# Side chains at a minibinder interface with a tRNA ligase

The target is phenylalanine--tRNA ligase subunit alpha from Hymenobacter, possibly a single domain of it.

Target sequence: MAEEAKERTLLQRVLDTLPRNHTVLKDAQQALAAKGTEVTRGALYEVIKGRSKKPELMEAILDAAEATKARTAALEARAQKLADQ

Starting binder sequence: MEEEKLSKEEEKEVNKILDEMADLIAQPGKEPEVLKEVVKRVKKIKSPKFLKRAAELIKEIEETKGFNTKRIALEELAYALVRQEIIEKRNQ

Modelled complex:
């Protein structure tokens, strides 16, 4: 009988596209706190794994991931331009 | 389920410790070293509920291939460990 691997959630798949040194959970927690929503890091893990469905937390994680990708892409484009000169 | 609340000061300390561990885990070659340290500390915990959860997370970490998914599972384990250490220190 074959063991079935647990499928990654959409949030896990999103996080796997980020640089290995990303700080998305820290960034999301800080952004939520700035809006007056205090959450534990544990609450973020629960949303990432799909055990909890809290749209505000999911949105904060996605916003942080998008910001991380934008910064990374901008830095890479800048470095490419400099290297091509 | 989560049974005990931490104070605001304890939660801030947990976040600080976790962020420092996450920085180490992200460095090349450091994830296995952090995992070894975490497992060593897990073995000192008395709570059977925590030990069951920790065993599940350790298995997930060992079976996961994606670096960021593995890193976040290790961070989740570290978070649970630091919280549990605080809880067990209070109860001595």
């Amino acid at each position: 009988m074959a063991e079935e691997a647990k499928e990654r959630t959409l949030l896990q798949r999103v996080l796997d596209t980020l640089p290995r040194n990303h700080t998305v959970l820290k960034d999301a927690q800080q952004a939520l706190a700035a809006k007056g929503t205090e959450v534990t890091r544990g609450a973020l893990y629960e949303v990432i794994k799909g055990r909890s469905k809290k749209p505000e937390l999911m949105e904060a994680i996605l916003d942080a991931a998008e910001a991380t990708k934008a910064r990374t892409a901008a830095l890479e484009a800048r470095a490419q331009k400099l290297a091509d000169q | 389920m989560e049974e005990e609340k931490l104070s605001k000061e304890e939660e801030k300390e947990v976040n600080k410790i976790l962020d420092e561990m996450a920085d180490l885990i992200a460095q090349p070659g450091k994830e296995p070293e952090v995992l070894k340290e975490v497992v060593k500390r897990v073995k000192k915990i008395k709570s059977p509920k925590f030990l069951k959860r920790a065993a599940e997370l350790i298995k997930e970490i060992e079976e996961t291939k994606g670096f960021n998914t593995k890193r976040i599972a290790l961070e989740e384990l570290a978070y649970a460990l630091v919280r549990q250490e605080i809880i067990e220190k209070r109860n001595q």

All structures and effects described here come from a computational model and, however plausible, have not been verified by experiment.

## The contacts around target R41, Y45 and K49

The first mutant was L18F+Y79D. In the starting binder, L18 of helix 1 lay against target R41, and Y79 of helix 4 covered target R41, G42 and Y45. Predicted binding was essentially unchanged, so the starting design remained the current lead. F18 kept the contact with R41, and D79 formed a salt bridge to it, while binder D19 lost its own bridge to that arginine. Gains and losses may have cancelled.

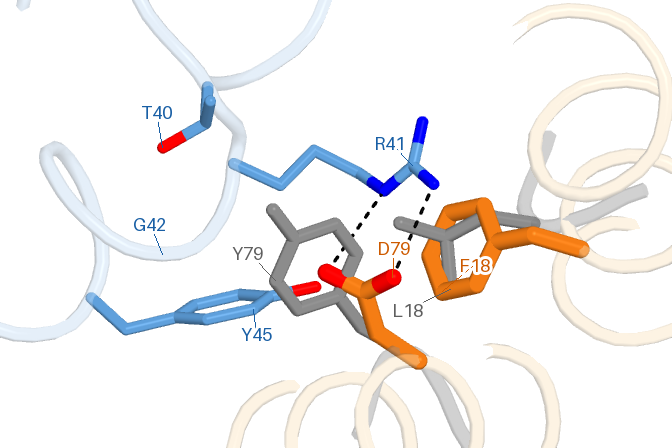
L18F+Y79D beside target R41, G42 and Y45, with old side chains in gray, new ones in orange and target residues in blue. Dashes in these pictures mark polar contacts in a single prediction; the discussion ignores those that don't recur across predictions.

L18Q+E76A paired the leucine next to target R41 with a helix 4 glutamate that rested on target Y45 and formed salt bridges to K49 and R51. This mutant was predicted to bind more weakly. Q18 added a hydrogen bond to Y45, but A76 retained only the contact with that ring. The missing salt bridges are a plausible cause, although the glutamine may have contributed.

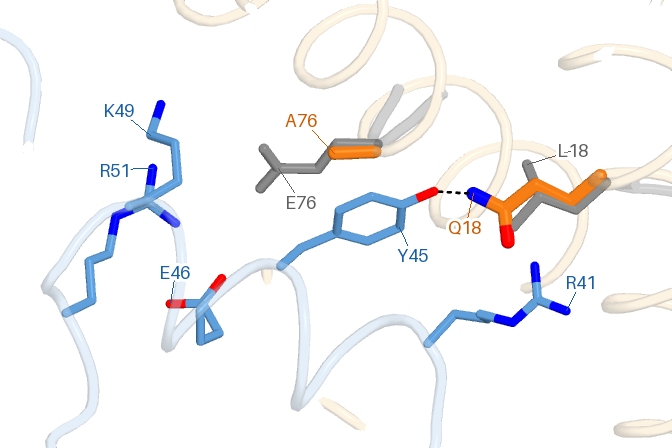
L18Q+E76A with target R41, Y45, K49 and R51.

E60D shortened a helix 3 glutamate that formed a salt bridge with target K49. The calculation showed no real preference, and the current lead was kept. D60 still paired with K49 and also reached target K6, suggesting that either acid suits this basic patch.

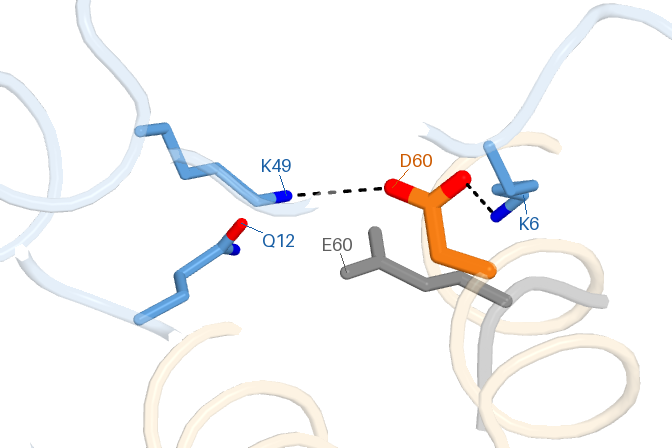
E60D with target K6, Q12 and K49.

Q27D+E76L changed a loop glutamine that only grazed target R20, together with the glutamate bridging target K49 and R51. It was strongly disfavored by the calculation. The model could not place the binder reliably, so no new contacts can be described. Leucine cannot pair with those positive charges, but the effect of D27 could not be separated out.

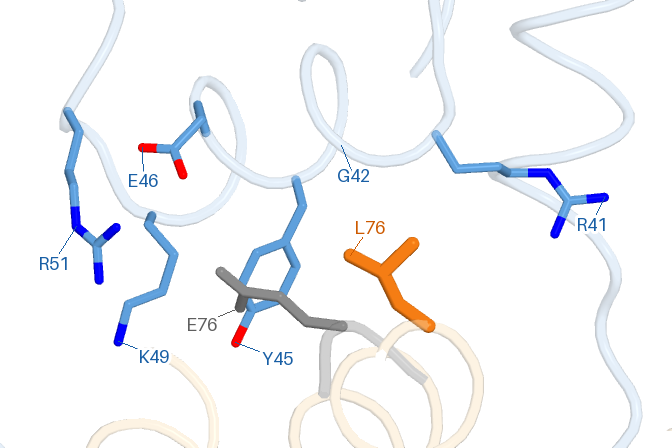
E76L with target Y45, E46, K49 and R51.

In N15S+L18F, both mutations fell on helix 1, where N15 had lightly touched target Q29 and R41, and L18 had leaned on R41. Predicted binding stayed about level, leaving the current lead in place. S15 made no lasting contact, and F18 stayed against R41. Binder E75 gained a salt bridge to R41 and a hydrogen bond to target Y45, perhaps offsetting the loss of binder D19's contacts with target K26 and R41.

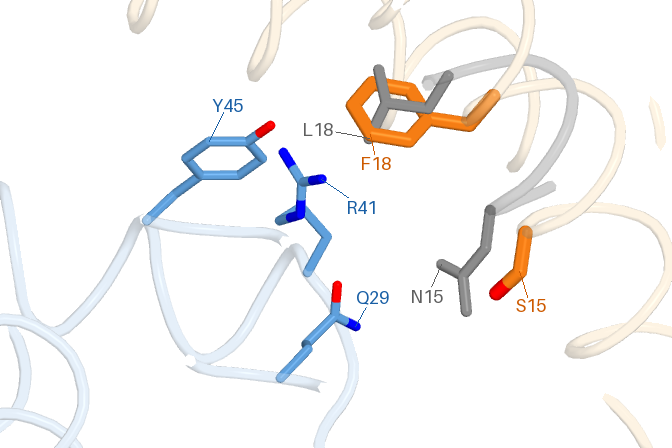
N15S+L18F with target Q29, R41 and Y45.

## Helix 4 along the target's L18–H22 loop

N68L+E75Y replaced an asparagine that hydrogen-bonded to the backbone of target L15 and L18, and a glutamate that just brushed target Y45. The result was a much poorer predicted binder, with no dependable binding geometry. A leucine side chain cannot form hydrogen bonds, which offers a likely explanation, though the bulky Y75 may also have interfered.

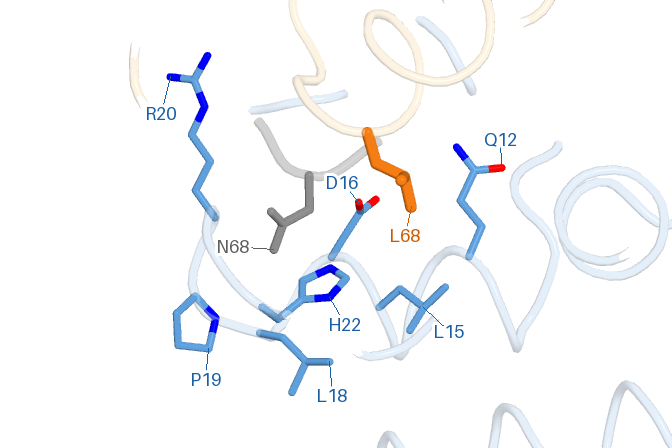
N68L with target L15, D16, L18 and H22.

R71K+E75H again changed the glutamate at the edge of target Y45, this time with an arginine that lay against target H22 and hydrogen-bonded to the backbone of R20 and H22. Predicted binding was greatly reduced. H75 settled against Y45, while K71 kept the bond to R20 but lost H22 entirely. Lysine preserves the charge but lacks arginine's broad guanidinium group, which may be needed to span this loop, although R71K was not tested alone.

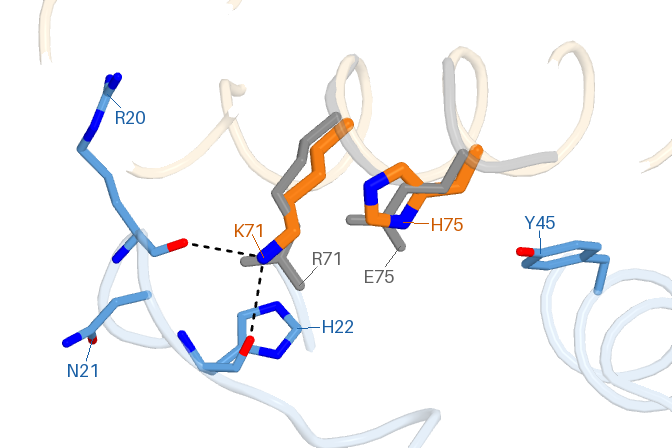
R71K+E75H with target R20, H22 and Y45.

## Helices 1 and 4 on the R41 side of the target

L18Y exchanged the binder leucine beside target R41 for a tyrosine. It was predicted to destabilize the complex. Y18 still touched R41 and added a hydrogen bond to target Y45, while binder D19 lost contact with target K26. The phenylalanine mutants had lost that contact too without a net penalty, so the hydroxyl may be the difficulty: a new hydrogen bond does not always repay the cost of accommodating a polar group.

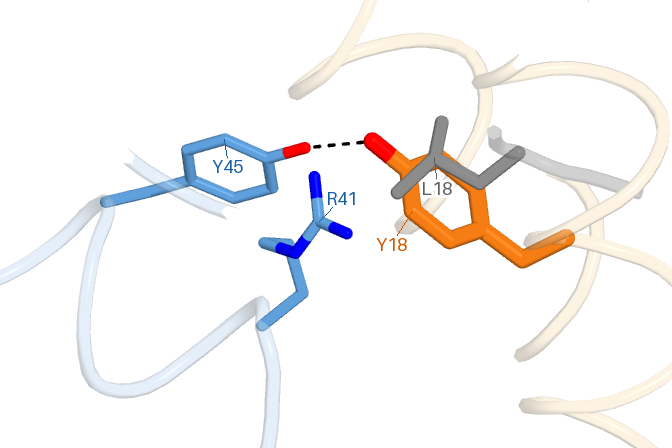
L18Y with target R41 and Y45.

A78G removed the methyl group from a helix 4 residue that had no persistent contact with the target. The calculation favored this mutant, and it became the current lead. G78 made no steady contact either, but binder N68 now nestled against target L15 and H22. Glycine usually destabilizes a helix, and the local contacts do not explain the gain; a subtle repositioning of helix 4 is one possibility.

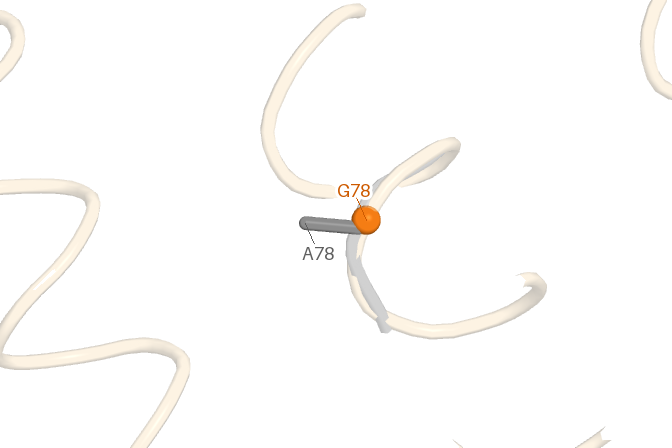
A78G, with no target residue near enough to be drawn.

N15D+L18A altered binder N15, which in the current lead hydrogen-bonded to target Q29, and binder L18, still against target R41. Predicted binding was improved, and both mutations were carried forward. D15 kept the bond to Q29, lay against R41 and hydrogen-bonded to its backbone, whereas A18 only skimmed R41 and Y45. An acid suits the surroundings of an arginine, and the smaller alanine may have made room, but neither mutation was tested alone.

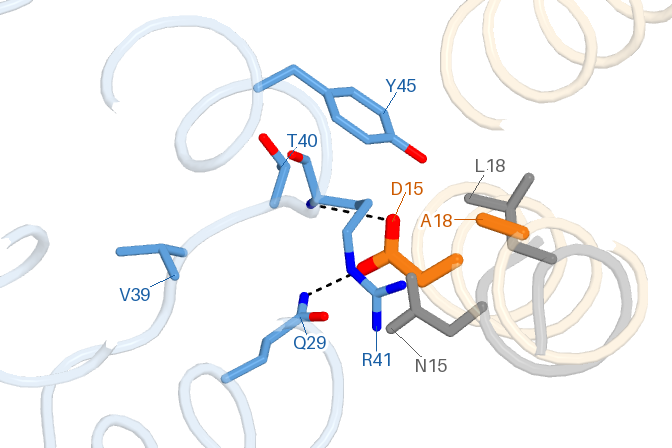
N15D+L18A with target Q29, R41 and Y45.

## The ends of helix 4 and the groove between target L15 and Y45

N68L+Y79D changed both ends of helix 4. Binder N68 had bonded to the backbone of target L15 and L18, while Y79 had covered target R41, G42 and Y45 and bonded to the backbone of G42. The mutant was predicted to bind far more weakly. L68 touched target D16, L18 and R20 without any hydrogen bonds, and D79 touched only Y45. Since Y79D had been tolerated in a different pairing, suspicion falls mainly on the loss of the asparagine.

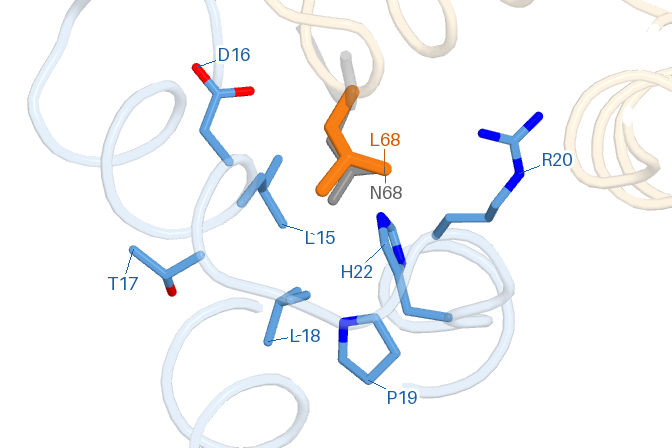
N68L with target L15, D16, L18 and R20.

M1P+A18R changed the binder's N-terminal residue, which had no stable target contact, and the alanine just within reach of target R41 and Y45. The calculation heavily disfavored the pair and gave no trustworthy arrangement of the complex. A long, positive side chain beside R41 could cause both crowding and repulsion, making R18 the likelier cause, though this is unproven.

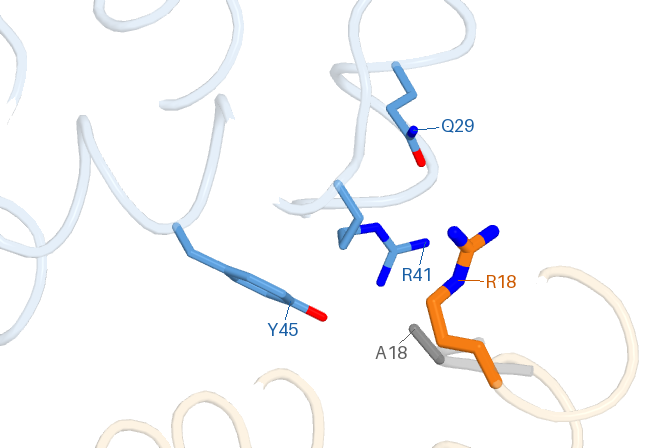
A18R with target Q29, R41 and Y45.

I72L swapped isomers at a helix 4 position lying among target L15, L25 and Y45. It gave a poorer predicted binder. L72 held on to L15 and L25 but lost Y45, and binder N68 no longer nestled against L15. The two side chains are similarly hydrophobic, so the difference probably lies in shape, with the β-branched isoleucine fitting this groove better.

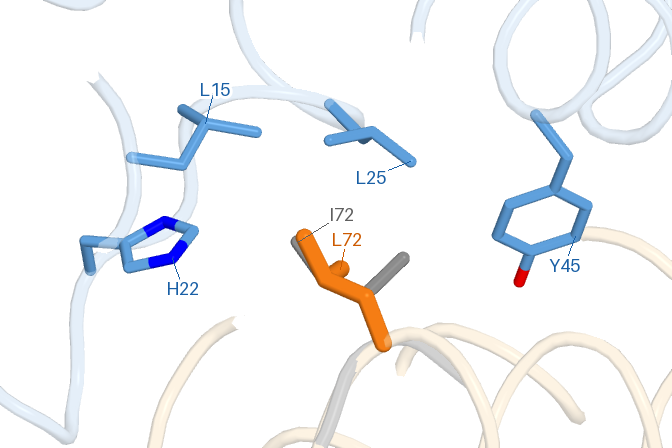
I72L with target L15, L25 and Y45.

## The rim near target K49 and R20

E60Y put an aromatic ring in place of the binder glutamate paired with target K49. Predicted binding was about the same, and the mutation was not adopted. Y60 gave up the salt bridge and hydrogen-bonded to target Q12 instead, while binder E76 lost its bridge to target R51. Position 60 apparently does not require a negative charge, at least when another polar contact is available.

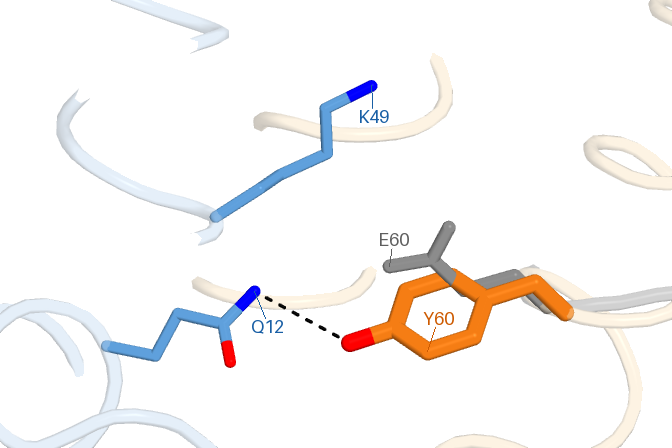
E60Y with target Q12 and K49.

A26D changed a helix 1 alanine that touched target N21 and hydrogen-bonded through its own backbone to target R20. Predicted binding was reduced. D26 stayed against N21, but the backbone bond disappeared and no salt bridge to R20 replaced it. The larger, charged side chain may have sat poorly so close to the loop, showing that a nearby arginine does not guarantee an ion pair.

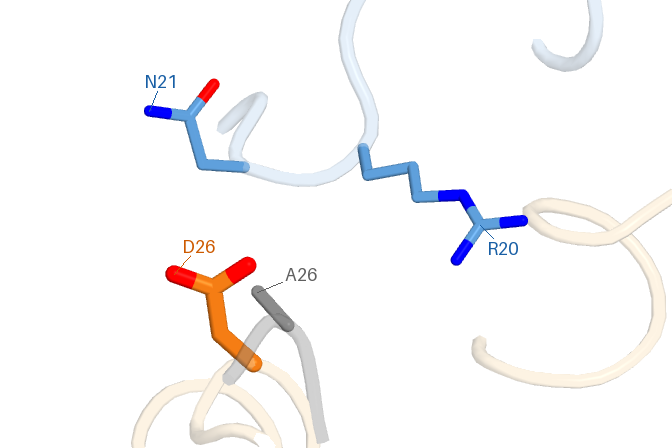
A26D with target R20 and N21.

## Helix 4 and its neighbors

N68E+Y79M replaced the binder asparagine bonded to the backbone of target L15 and L18, along with the tyrosine over target R41, G42 and Y45. These mutations were predicted to destabilize the complex severely, and the binder's position became uncertain. Glutamate cannot donate hydrogen bonds to backbone carbonyls and would bring a negative charge close to target D16. That reasoning agrees with the N68L mutants, although M79 may share responsibility.

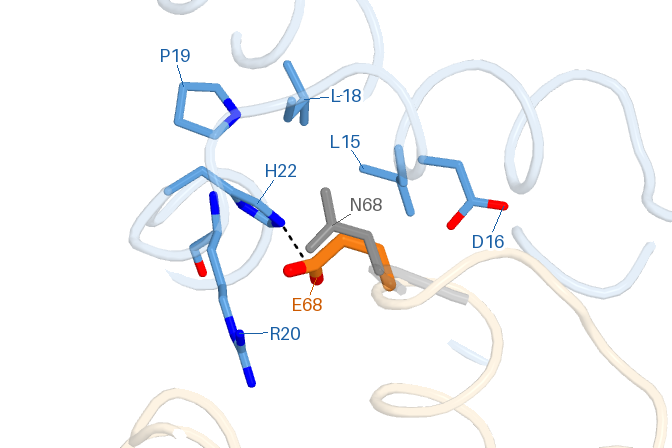
N68E with target L15, D16, L18 and H22.

G66Q+Y79T changed a loop glycine that made only glancing contact with target R8 and D16, plus the same tyrosine over R41, G42 and Y45. The mutant was predicted to bind more tightly and took over as the current lead. Q66 lay against R8 and D16, T79 touched only Y45, and binder A18 now rested on R41. The added contact in the loop may have helped, as may the smaller residue at 79; their contributions were not separated.

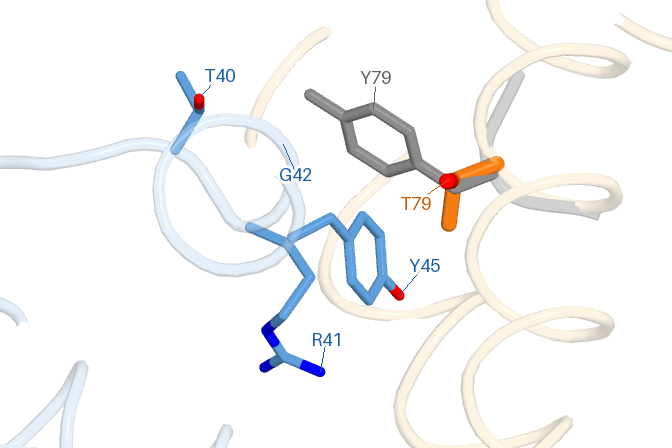
Y79T with target R41, G42 and Y45.

E76D+T79M shortened the binder glutamate that bridged target K49 and R51 and lengthened the threonine against target Y45. The calculation disfavored the combination. M79 reached target R41 as well as Y45, and binder A18 lost its contact with R41. D76 lost both salt bridges yet remained near the like charge of target E46. Aspartate was probably too short to reach the basic residues, although the methionine may also have mattered.

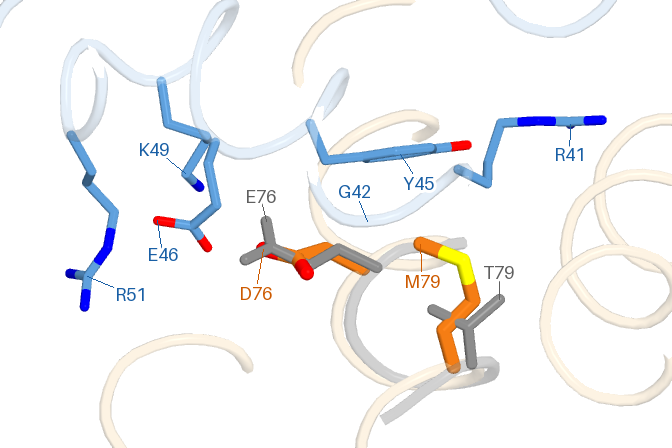
E76D+T79M with target R41, Y45, E46, K49 and R51.

E60K reversed the charge of a binder residue that now hydrogen-bonded to target Q12 as well as pairing with K49. Weaker binding was predicted. K60 found no steady partner on the target. Because aspartate and tyrosine had both been tolerated, the likely problem was a positive charge near target K6 and K49, with no polar contact to compensate.

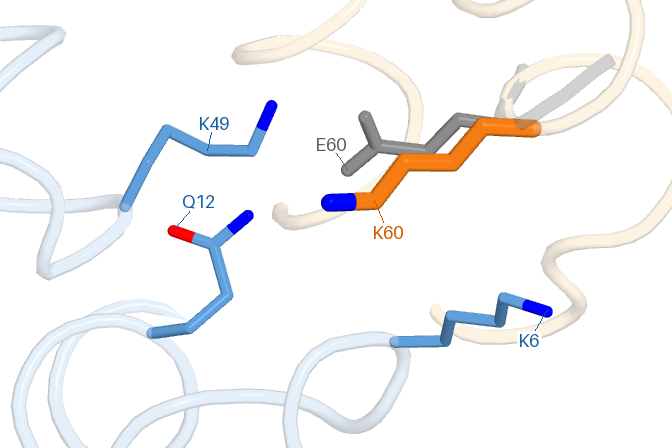
E60K with target K6, Q12 and K49.

## What this target wants from a binder

The best design overall carried N15D+L18A+G66Q+A78G+Y79T. It was a far better predicted binder than the starting design, and its interface was modelled with confidence.

Final binder sequence: MEEEKLSKEEEKEVDKIADEMADLIAQPGKEPEVLKEVVKRVKKIKSPKFLKRAAELIKEIEETKQFNTKRIALEELGTALVRQEIIEKRNQ

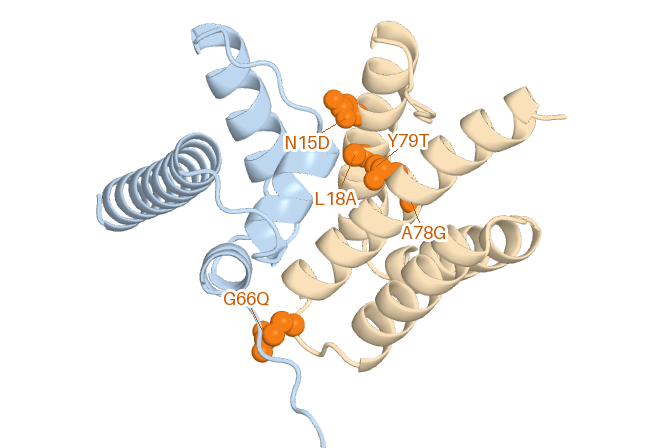
The whole final complex, with the target in pale blue, the binder in pale orange and side chains that differ from the start as orange spheres.

The predictions favor a binder whose helix 4 carries the core of the interface. Binder N68 and R71 hydrogen-bond to the target backbone between L15 and H22, with T69 bonded to target D16. Isoleucine at 72 fits between target L15 and Y45, and glutamate at 76 is long enough to reach target K49 and R51. Every mutant that changed N68, R71, I72 or E76 was disfavored, though only I72L was tested alone.

Around target R41, the calculation favors aspartate at binder position 15 together with alanine at 18, while binder D19 supplies a salt bridge. It also favors glutamine at 66, against target R8 and D16, in combination with threonine at 79, against Y45. Glycine at 78 helped for reasons that remain unclear. Position 60 is more permissive, accepting either acid or a tyrosine.

The predictions argue against lysine at binder position 60, aspartate at 26, and tyrosine or, less certainly, arginine or glutamine at 18. They also discourage giving up the hydrogen bonds to the target backbone, and assuming that a conservative swap is safe: at 71, 72 and 76, close chemical relatives each lost contacts that the original side chain had made.